Mutating a minibinder against a bacterial aldolase

The target is bacterial 2-dehydro-3-deoxyphosphooctonate aldolase, and the binder is a 90-residue helical miniprotein. All structures and binding outcomes here are computed predictions, and none comes from an assay.

Target sequence: MSSKSNPESSFAPFGALENPITIGHALIGDGSLSLIAGPCAIESESLCMSVAESLVRICEELGIFYIFKASFDKANRTSLSSFRGNGLEDGLATLQRIKNDFNIPVLTDVHETEHVPLVASVVDVLQIPAFLCRQTDLLVACGKYGNSVNIKKGQFLHAGDMKYAIEKVVDSGTKNVMSSERGAMFGYRDLIVDMRNLVIMRNIGYPVVFDATHSVQQMGGAGGSSGGLTQFIPAQARAAVAVGVDALFVETHPNPTEALSDGSNMLPLAKMREFLQMTLAIHQTHQQENLQ

Starting design: GDDDDLEAEAEAAARRMQEKIRRLAAQEDSDSDEGDAGMEKLGAEFAQFFKKFNLDEDSPPSWMVMQAAHESLSDKQMDAFNRMTMRLLR

Backbone model:
Amino acid sequence: MSSKSNPESSFAPFGALENPITIGHALIGDGSLSLIAGPCAIESESLCMSVAESLVRICEELGIFYIFKASFDKANRTSLSSFRGNGLEDGLATLQRIKNDFNIPVLTDVHETEHVPLVASVVDVLQIPAFLCRQTDLLVACGKYGNSVNIKKGQFLHAGDMKYAIEKVVDSGTKNVMSSERGAMFGYRDLIVDMRNLVIMRNIGYPVVFDATHSVQQMGGAGGSSGGLTQFIPAQARAAVAVGVDALFVETHPNPTEALSDGSNMLPLAKMREFLQMTLAIHQTHQQENLQ
Amino acid sequence: GDDDDLEAEAEAAARRMQEKIRRLAAQEDSDSDEGDAGMEKLGAEFAQFFKKFNLDEDSPPSWMVMQAAHESLSDKQMDAFNRMTMRLLR
Repeated sequence: MSSKSNPESSFAPFGALENPITIGHALIGDGSLSLIAGPCAIESESLCMSVAESLVRICEELGIFYIFKASFDKANRTSLSSFRGNGLEDGLATLQRIKNDFNIPVLTDVHETEHVPLVASVVDVLQIPAFLCRQTDLLVACGKYGNSVNIKKGQFLHAGDMKYAIEKVVDSGTKNVMSSERGAMFGYRDLIVDMRNLVIMRNIGYPVVFDATHSVQQMGGAGGSSGGLTQFIPAQARAAVAVGVDALFVETHPNPTEALSDGSNMLPLAKMREFLQMTLAIHQTHQQENLQ
Repeated sequence: GDDDDLEAEAEAAARRMQEKIRRLAAQEDSDSDEGDAGMEKLGAEFAQFFKKFNLDEDSPPSWMVMQAAHESLSDKQMDAFNRMTMRLLR
């Protein structure tokens, strides 16, 4: 729910937040629907440029505010061997080029507190990975140095507890904070989207992002089907937008089977226009309810 | 097979670590240097758990441990616990 309600006349319509946030040149939380999208990883400059070019064109045609997303090499997340410099610097150069060439904001994950000042000097949005969503030094550094921050909710965290992570960021500097729902652990190896979490998180007073691609992950196991998981992406995104969210987060790739990481869970780039048309149409029903 | 045995072993280890977290979280003074050292040691054990079972942040045994940590630990205890585990997530 927004901070305003009218219990006599409403079944809690989705609307603007009291204090929308600014990312780049646009507002998030003003009642509009925005897109955060790109490949899972910065595989090459040419891949990132081609994805960005396609999505800029689509989003301009549809009137959707677009933020480009790609993350640094996954090898740095699980390896104890230090491979210095080149991956981080090259990735930041690619993000800077996209920002400059397309005049759009960019977003990437940060995993290390000491990297925050450097990454913040390039990207518009620092994203805190779900596993680190309660890491105080990282939250504080992102608040201090970041222009905007997106905090991914841990699969193991109660949605209402996101307020404490948000407070650590806001108390450290920037007020431009949003939080992402990417699914809650359910049994062993499965994620479920509790649609109530979108409402709970937004009632904290900050914009909410729904992660349409990580939320359909099925962890481990032989015989798991990536096609089956991607089959659910449109249905869950339609449901989330019907509840009401400020942005969708989508990992996409021209050829997901050829992607270096997370390919089985990415939405093919060729499907993005149809996906956005469908979700935007549902989002627009909120505007009809609010124009009385 | 051998992969099934390793997965079962990782789940059992995660359960033992959940219990350790809950027990240490129940200690009287979360602000003491002794309390911080205990949580840092447990964080180092969690880091070794990642290595032993080749886990990452999307592995269900890792979620099990983190669920107990988030349910049980104060911010100060969590920060102490995480000082060692952050090196594994980069």

The binder's Phe46, Phe50 and Met66 gather around target Phe131. On binder helix 3, Pro60 and Trp63 lie against target Met219, while His70 meets target Arg134. Helix 4 adds Met78 against that same arginine, and Asp75 in salt bridges with target Arg134 and Lys168.

1. Leu88Phe changes a helix 4 residue that has no lasting contact with the target. Built from the starting design, the mutant is predicted to be the stronger binder, and it becomes the best design so far. Phe88 makes no lasting contact either, so the effect may be indirect: among other shifts, binder His70 trades its contact with target Phe156 for a hydrogen bond to target Asp161.

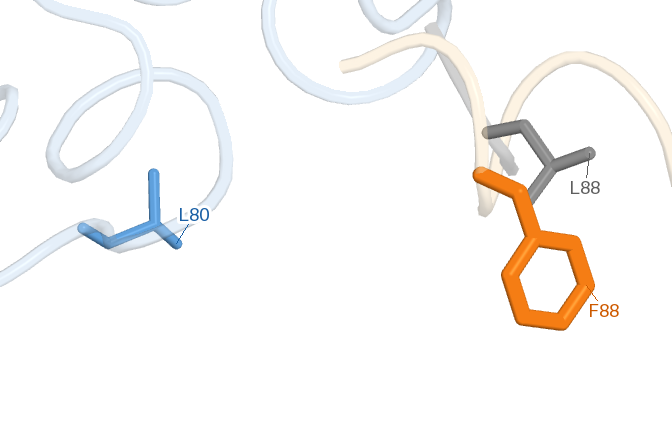
Leu88Phe is shown with the old side chain in gray, the new one in orange and target Leu80 in blue. Only one of the repeated predictions is pictured each time, with dashes for its possible hydrogen bonds; the text goes by what most predictions agree on, which may be fewer bonds.

2. Glu7Val and Met78Lys replace a helix 1 glutamate salt-bridged to target Arg189 and the methionine resting on target Arg134. In the modelled complex, this mutant binds far less favorably than the best design so far and is dropped. Val7 only grazes Arg189, while Lys78 brings a positive charge beside Arg134. Repulsion and the lost salt bridge are both plausible causes, which this pair cannot separate.

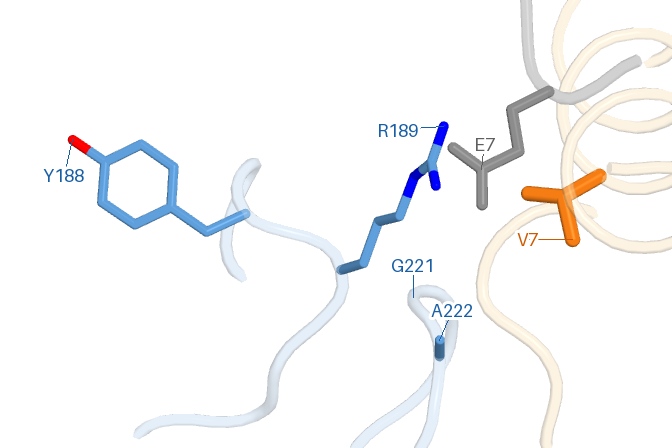
Glu7Val is shown with target Tyr188, Arg189, Gly221 and Ala222.

3. Pro60Tyr and Trp63Leu alter helix 3, where the proline touches target Tyr188, Arg189 and Met219, and the tryptophan touches target Gln155, Met185, Leu191 and Met219. The mutant shows better predicted binding, and both mutations are carried forward. Tyr60 lies against target Met185, Arg189 and Met219 and forms a backbone hydrogen bond with Gly220, while Leu63 reaches target Phe156. Elsewhere, binder Glu11 pairs with target Arg189, and binder Asn54 bonds to target Gly224. Proline has no backbone NH to donate, so replacing it may help, and the smaller leucine may make room for tyrosine.

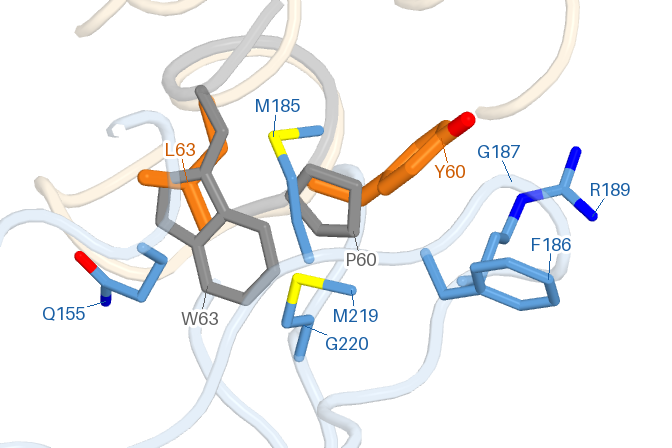
Pro60Tyr and Trp63Leu are shown with target Gln155, Met185, Arg189, Met219 and Gly220.

4. Asp79Thr replaces a helix 4 aspartate hydrogen-bonded to target Thr136. The computed interaction is essentially undisturbed, and the mutation is not kept. Thr79 only brushes target Gln135, Thr136 and Asp137. The lost bonding may be worth little because water competes for the same groups.

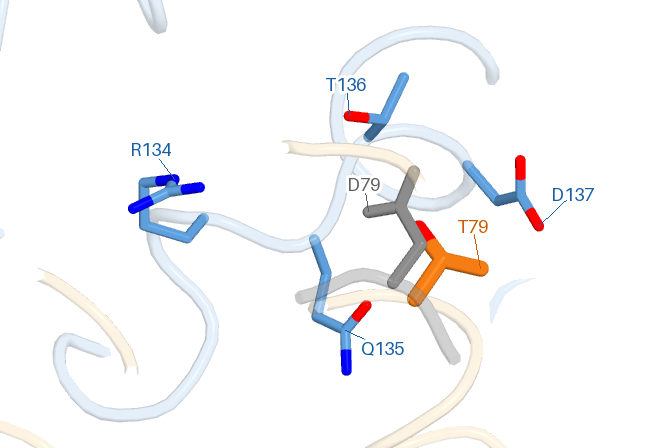
Asp79Thr is shown with target Arg134, Gln135, Thr136 and Asp137.

5. Glu11Tyr changes the helix 1 residue now salt-bridged to target Arg189. The mutant is predicted to be neither stronger nor weaker than the best design so far, so Glu11 stays. Tyr11 hydrogen-bonds to the same arginine, which may make up for the lost charge pair.

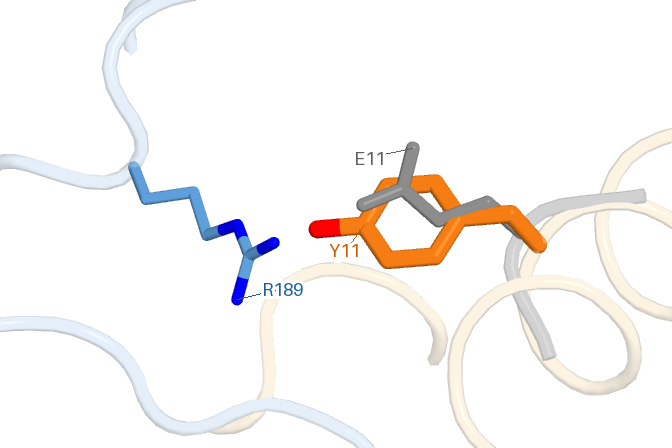
Glu11Tyr is shown with target Arg189.

6. Asn54Asp and Met64Glu change a loop asparagine touching target Gly223 and Gly224, and a helix 3 methionine in faint contact with target Met185. The mutant is predicted to bind far less favorably, and it is set aside. Its placement on the target is too uncertain for contacts to be read. The added negative charges may be poorly accommodated, but that is conjecture.

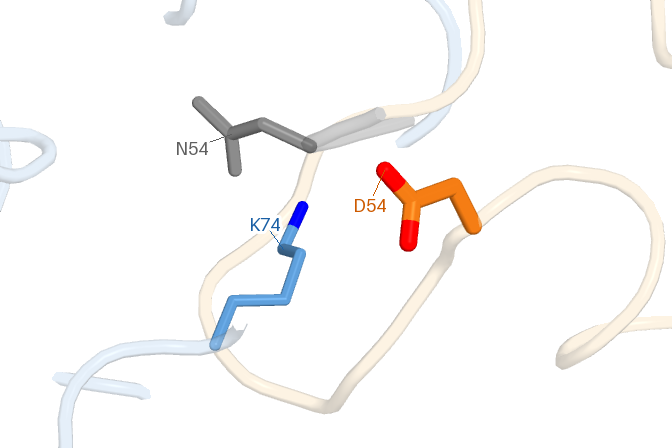
Asn54Asp is shown with target Lys74, the old binder overlaid on the new pose.

7. Met78Leu puts a branched side chain where methionine lies against target Arg134. The mutant shows poorer predicted binding, so Met78 stays. Leu78 still touches the arginine, but other contacts shift, and binder Phe46 leaves target Phe131. Since the mutant carrying flexible but charged lysine also fares poorly, this position may prefer a chain that is both unbranched and neutral.

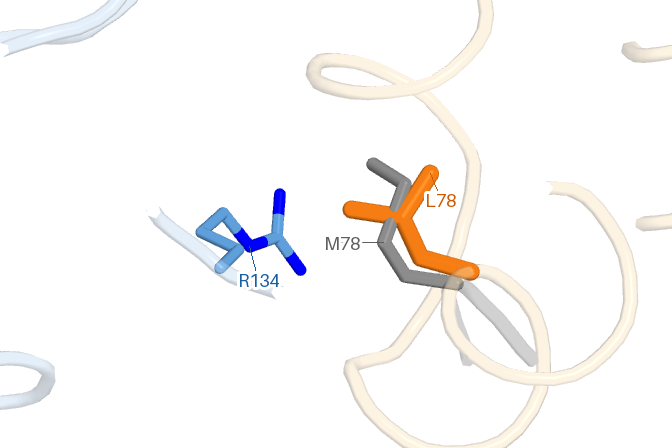
Met78Leu is shown with target Arg134.

8. Glu7Gly removes a side chain that now touches target Gly221 and hydrogen-bonds to the backbone of target Ala222. The modelled interaction is about as strong as before, and Glu7 is retained. Gly7 hardly reaches Ala222, so those contacts seem dispensable. This casts suspicion on Lys78 in mutant 2, although the substitution and the surrounding design differ.

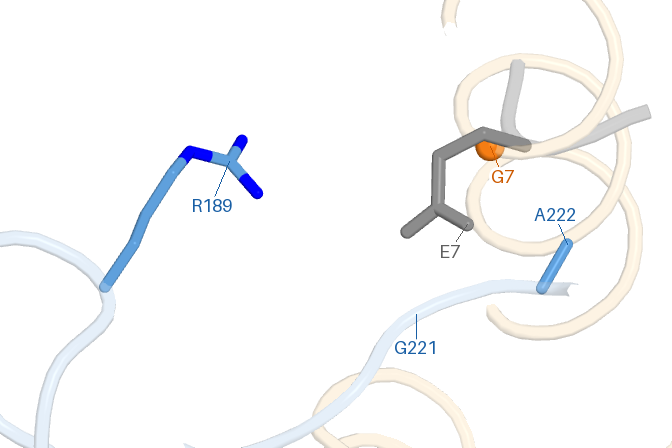
Glu7Gly is shown with target Arg189, Gly221 and Ala222.

9. Leu55Val shortens a loop residue that skims target Gly221 and Ala222. The mutant is expected to bind neither more nor less tightly, and it is not adopted. Val55 has no persistent contact, and binder Asn54 lets go of target Gly223 and Gly224, suggesting that this edge contributes little.

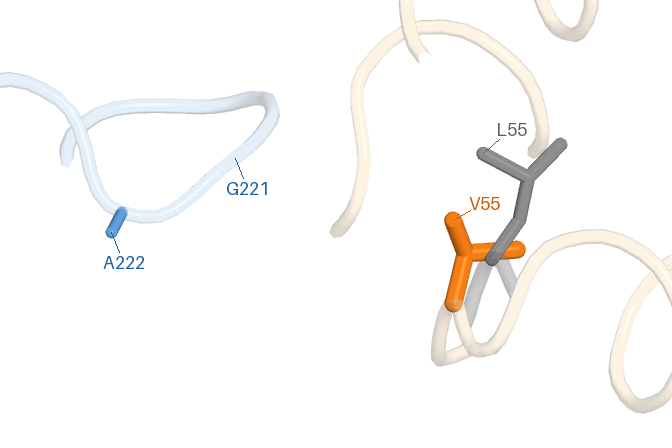
Leu55Val is shown with target Gly221 and Ala222.

10. Glu57Arg and Met86Val change a loop glutamate that pairs with target Arg77 and touches Phe131, and a helix 4 methionine against target Leu132. In the computed complex, the mutant binds about as favorably as the best design so far, which stands. Arg57 sits near the like charge of Arg77 but stays on Phe131 and hydrogen-bonds to target His111, perhaps offsetting the repulsion. Val86 makes only glancing contacts.

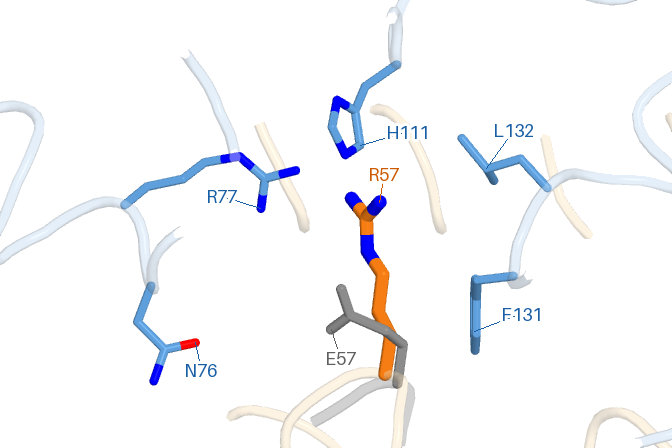
Glu57Arg is shown with target Arg77, His111, Phe131 and Leu132.

11. Leu6Ser and Gln67Tyr replace a helix 1 leucine against target Ala222 and a helix 3 glutamine against target Met185. Predicted binding is about unchanged, and neither is kept. Ser6 scarcely meets Ala222, Tyr67 moves onto target Phe156, and binder Arg90 loses its salt bridge with target Glu112. The new aromatic contact may balance these losses.

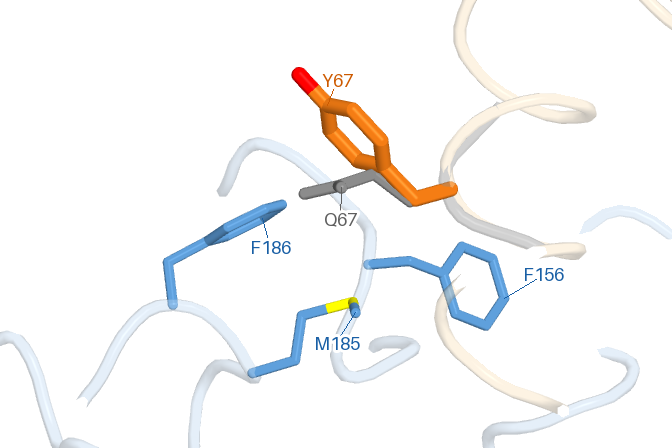
Gln67Tyr is shown with target Phe156, Met185 and Phe186.

12. Glu11Thr puts a short, neutral residue in place of the glutamate paired with target Arg189. The predicted interaction is largely undisturbed, and Glu11 again stays. Thr11 only grazes the arginine. With both tyrosine and threonine tolerated, the simpler reading is that this salt bridge adds little.

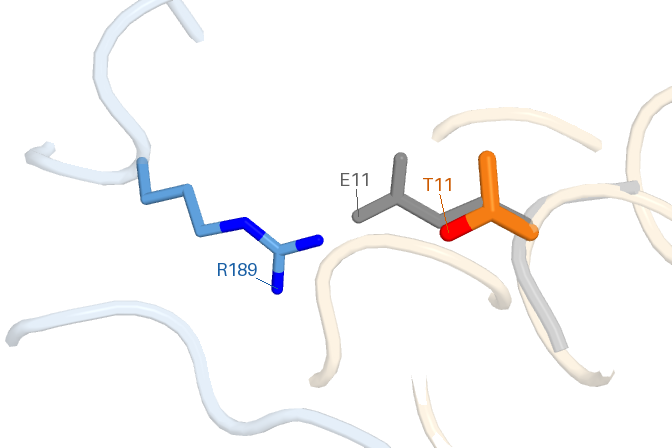
Glu11Thr is shown with target Arg189.

13. Arg83Ala trims a helix 4 arginine that lightly touches target Asp137. The mutant is computed to be neither stronger nor weaker, and it is not carried forward. Ala83 has no regular partner on the target, as fits a peripheral position, and the contacts gained elsewhere bring no evident benefit.

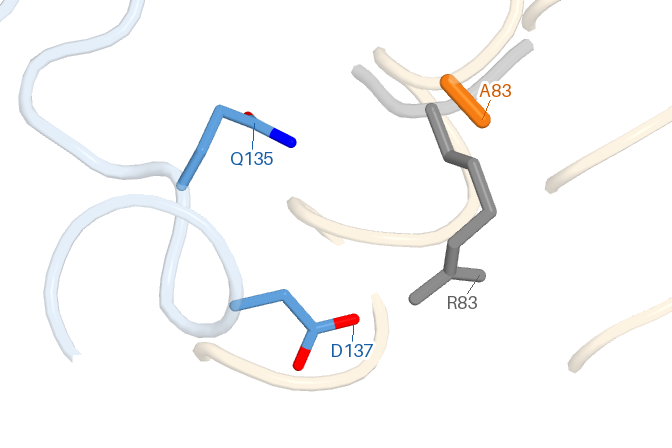
Arg83Ala is shown with target Gln135 and Asp137.

14. Asp36Leu and Asp58Asn change a helix 2 aspartate with no stable target contact, and a loop aspartate that hydrogen-bonds to target Gln155 and Gln217 and forms a salt bridge with Arg182. The mutant is predicted to bind more favorably than the best design so far and replaces it. Asn58 hydrogen-bonds to target Gln155 and Arg182, and its backbone bonds to that of target Gly220. Leu36 stays clear of the target, while binder Leu89 gains contacts with target Arg77, His111 and Leu132. A neutral amide may be cheaper to bury than a carboxylate, though neither mutation is tested alone.

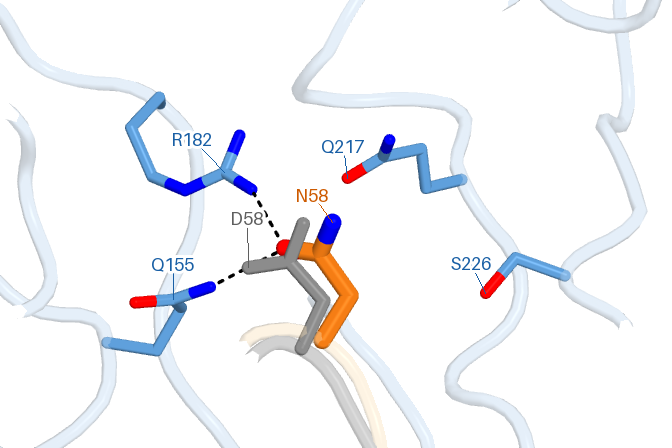
Asp58Asn is shown with target Gln155, Arg182, Gln217 and Ser226.

Mutant 14 is the best overall, combining Asp36Leu, Asp58Asn, Pro60Tyr, Trp63Leu and Leu88Phe. It is predicted to bind far better than the starting design, and its interface is modelled with confidence.

Final design: GDDDDLEAEAEAAARRMQEKIRRLAAQEDSDSDEGLAGMEKLGAEFAQFFKKFNLDENSYPSLMVMQAAHESLSDKQMDAFNRMTMRFLR

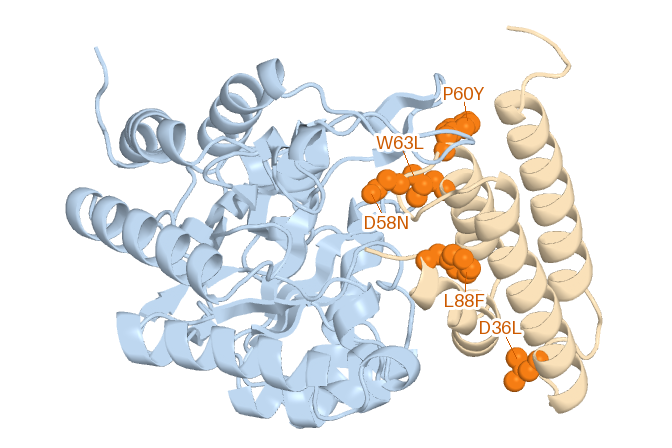
The final complex shows the target in pale blue, the binder in pale orange and the side chains that differ from the start as orange spheres.

The predictions favor a binder that surrounds target Phe131 and Phe156 with nonpolar side chains, here Phe46, Phe50, Leu63 and Met66. They favor Tyr60 together with Leu63 against target Met185 and Met219, and a neutral, polar Asn58 near target Gln155 and Arg182, with the backbones at binder positions 58 and 60 bonding to target Gly220. Binder Phe88 is preferred despite lying outside the contacts, while Leu36 may simply accompany Asn58.

Around target Arg134, the favored design keeps a flexible, neutral Met78, flanked by His70 and acidic Asp75, neither of which is varied. Binder positions 11, 55, 79 and 83 tolerate the substitutions tried. The predictions argue against leucine at 78, against lysine there combined with Val7, and against acidic residues at 54 and 64 together.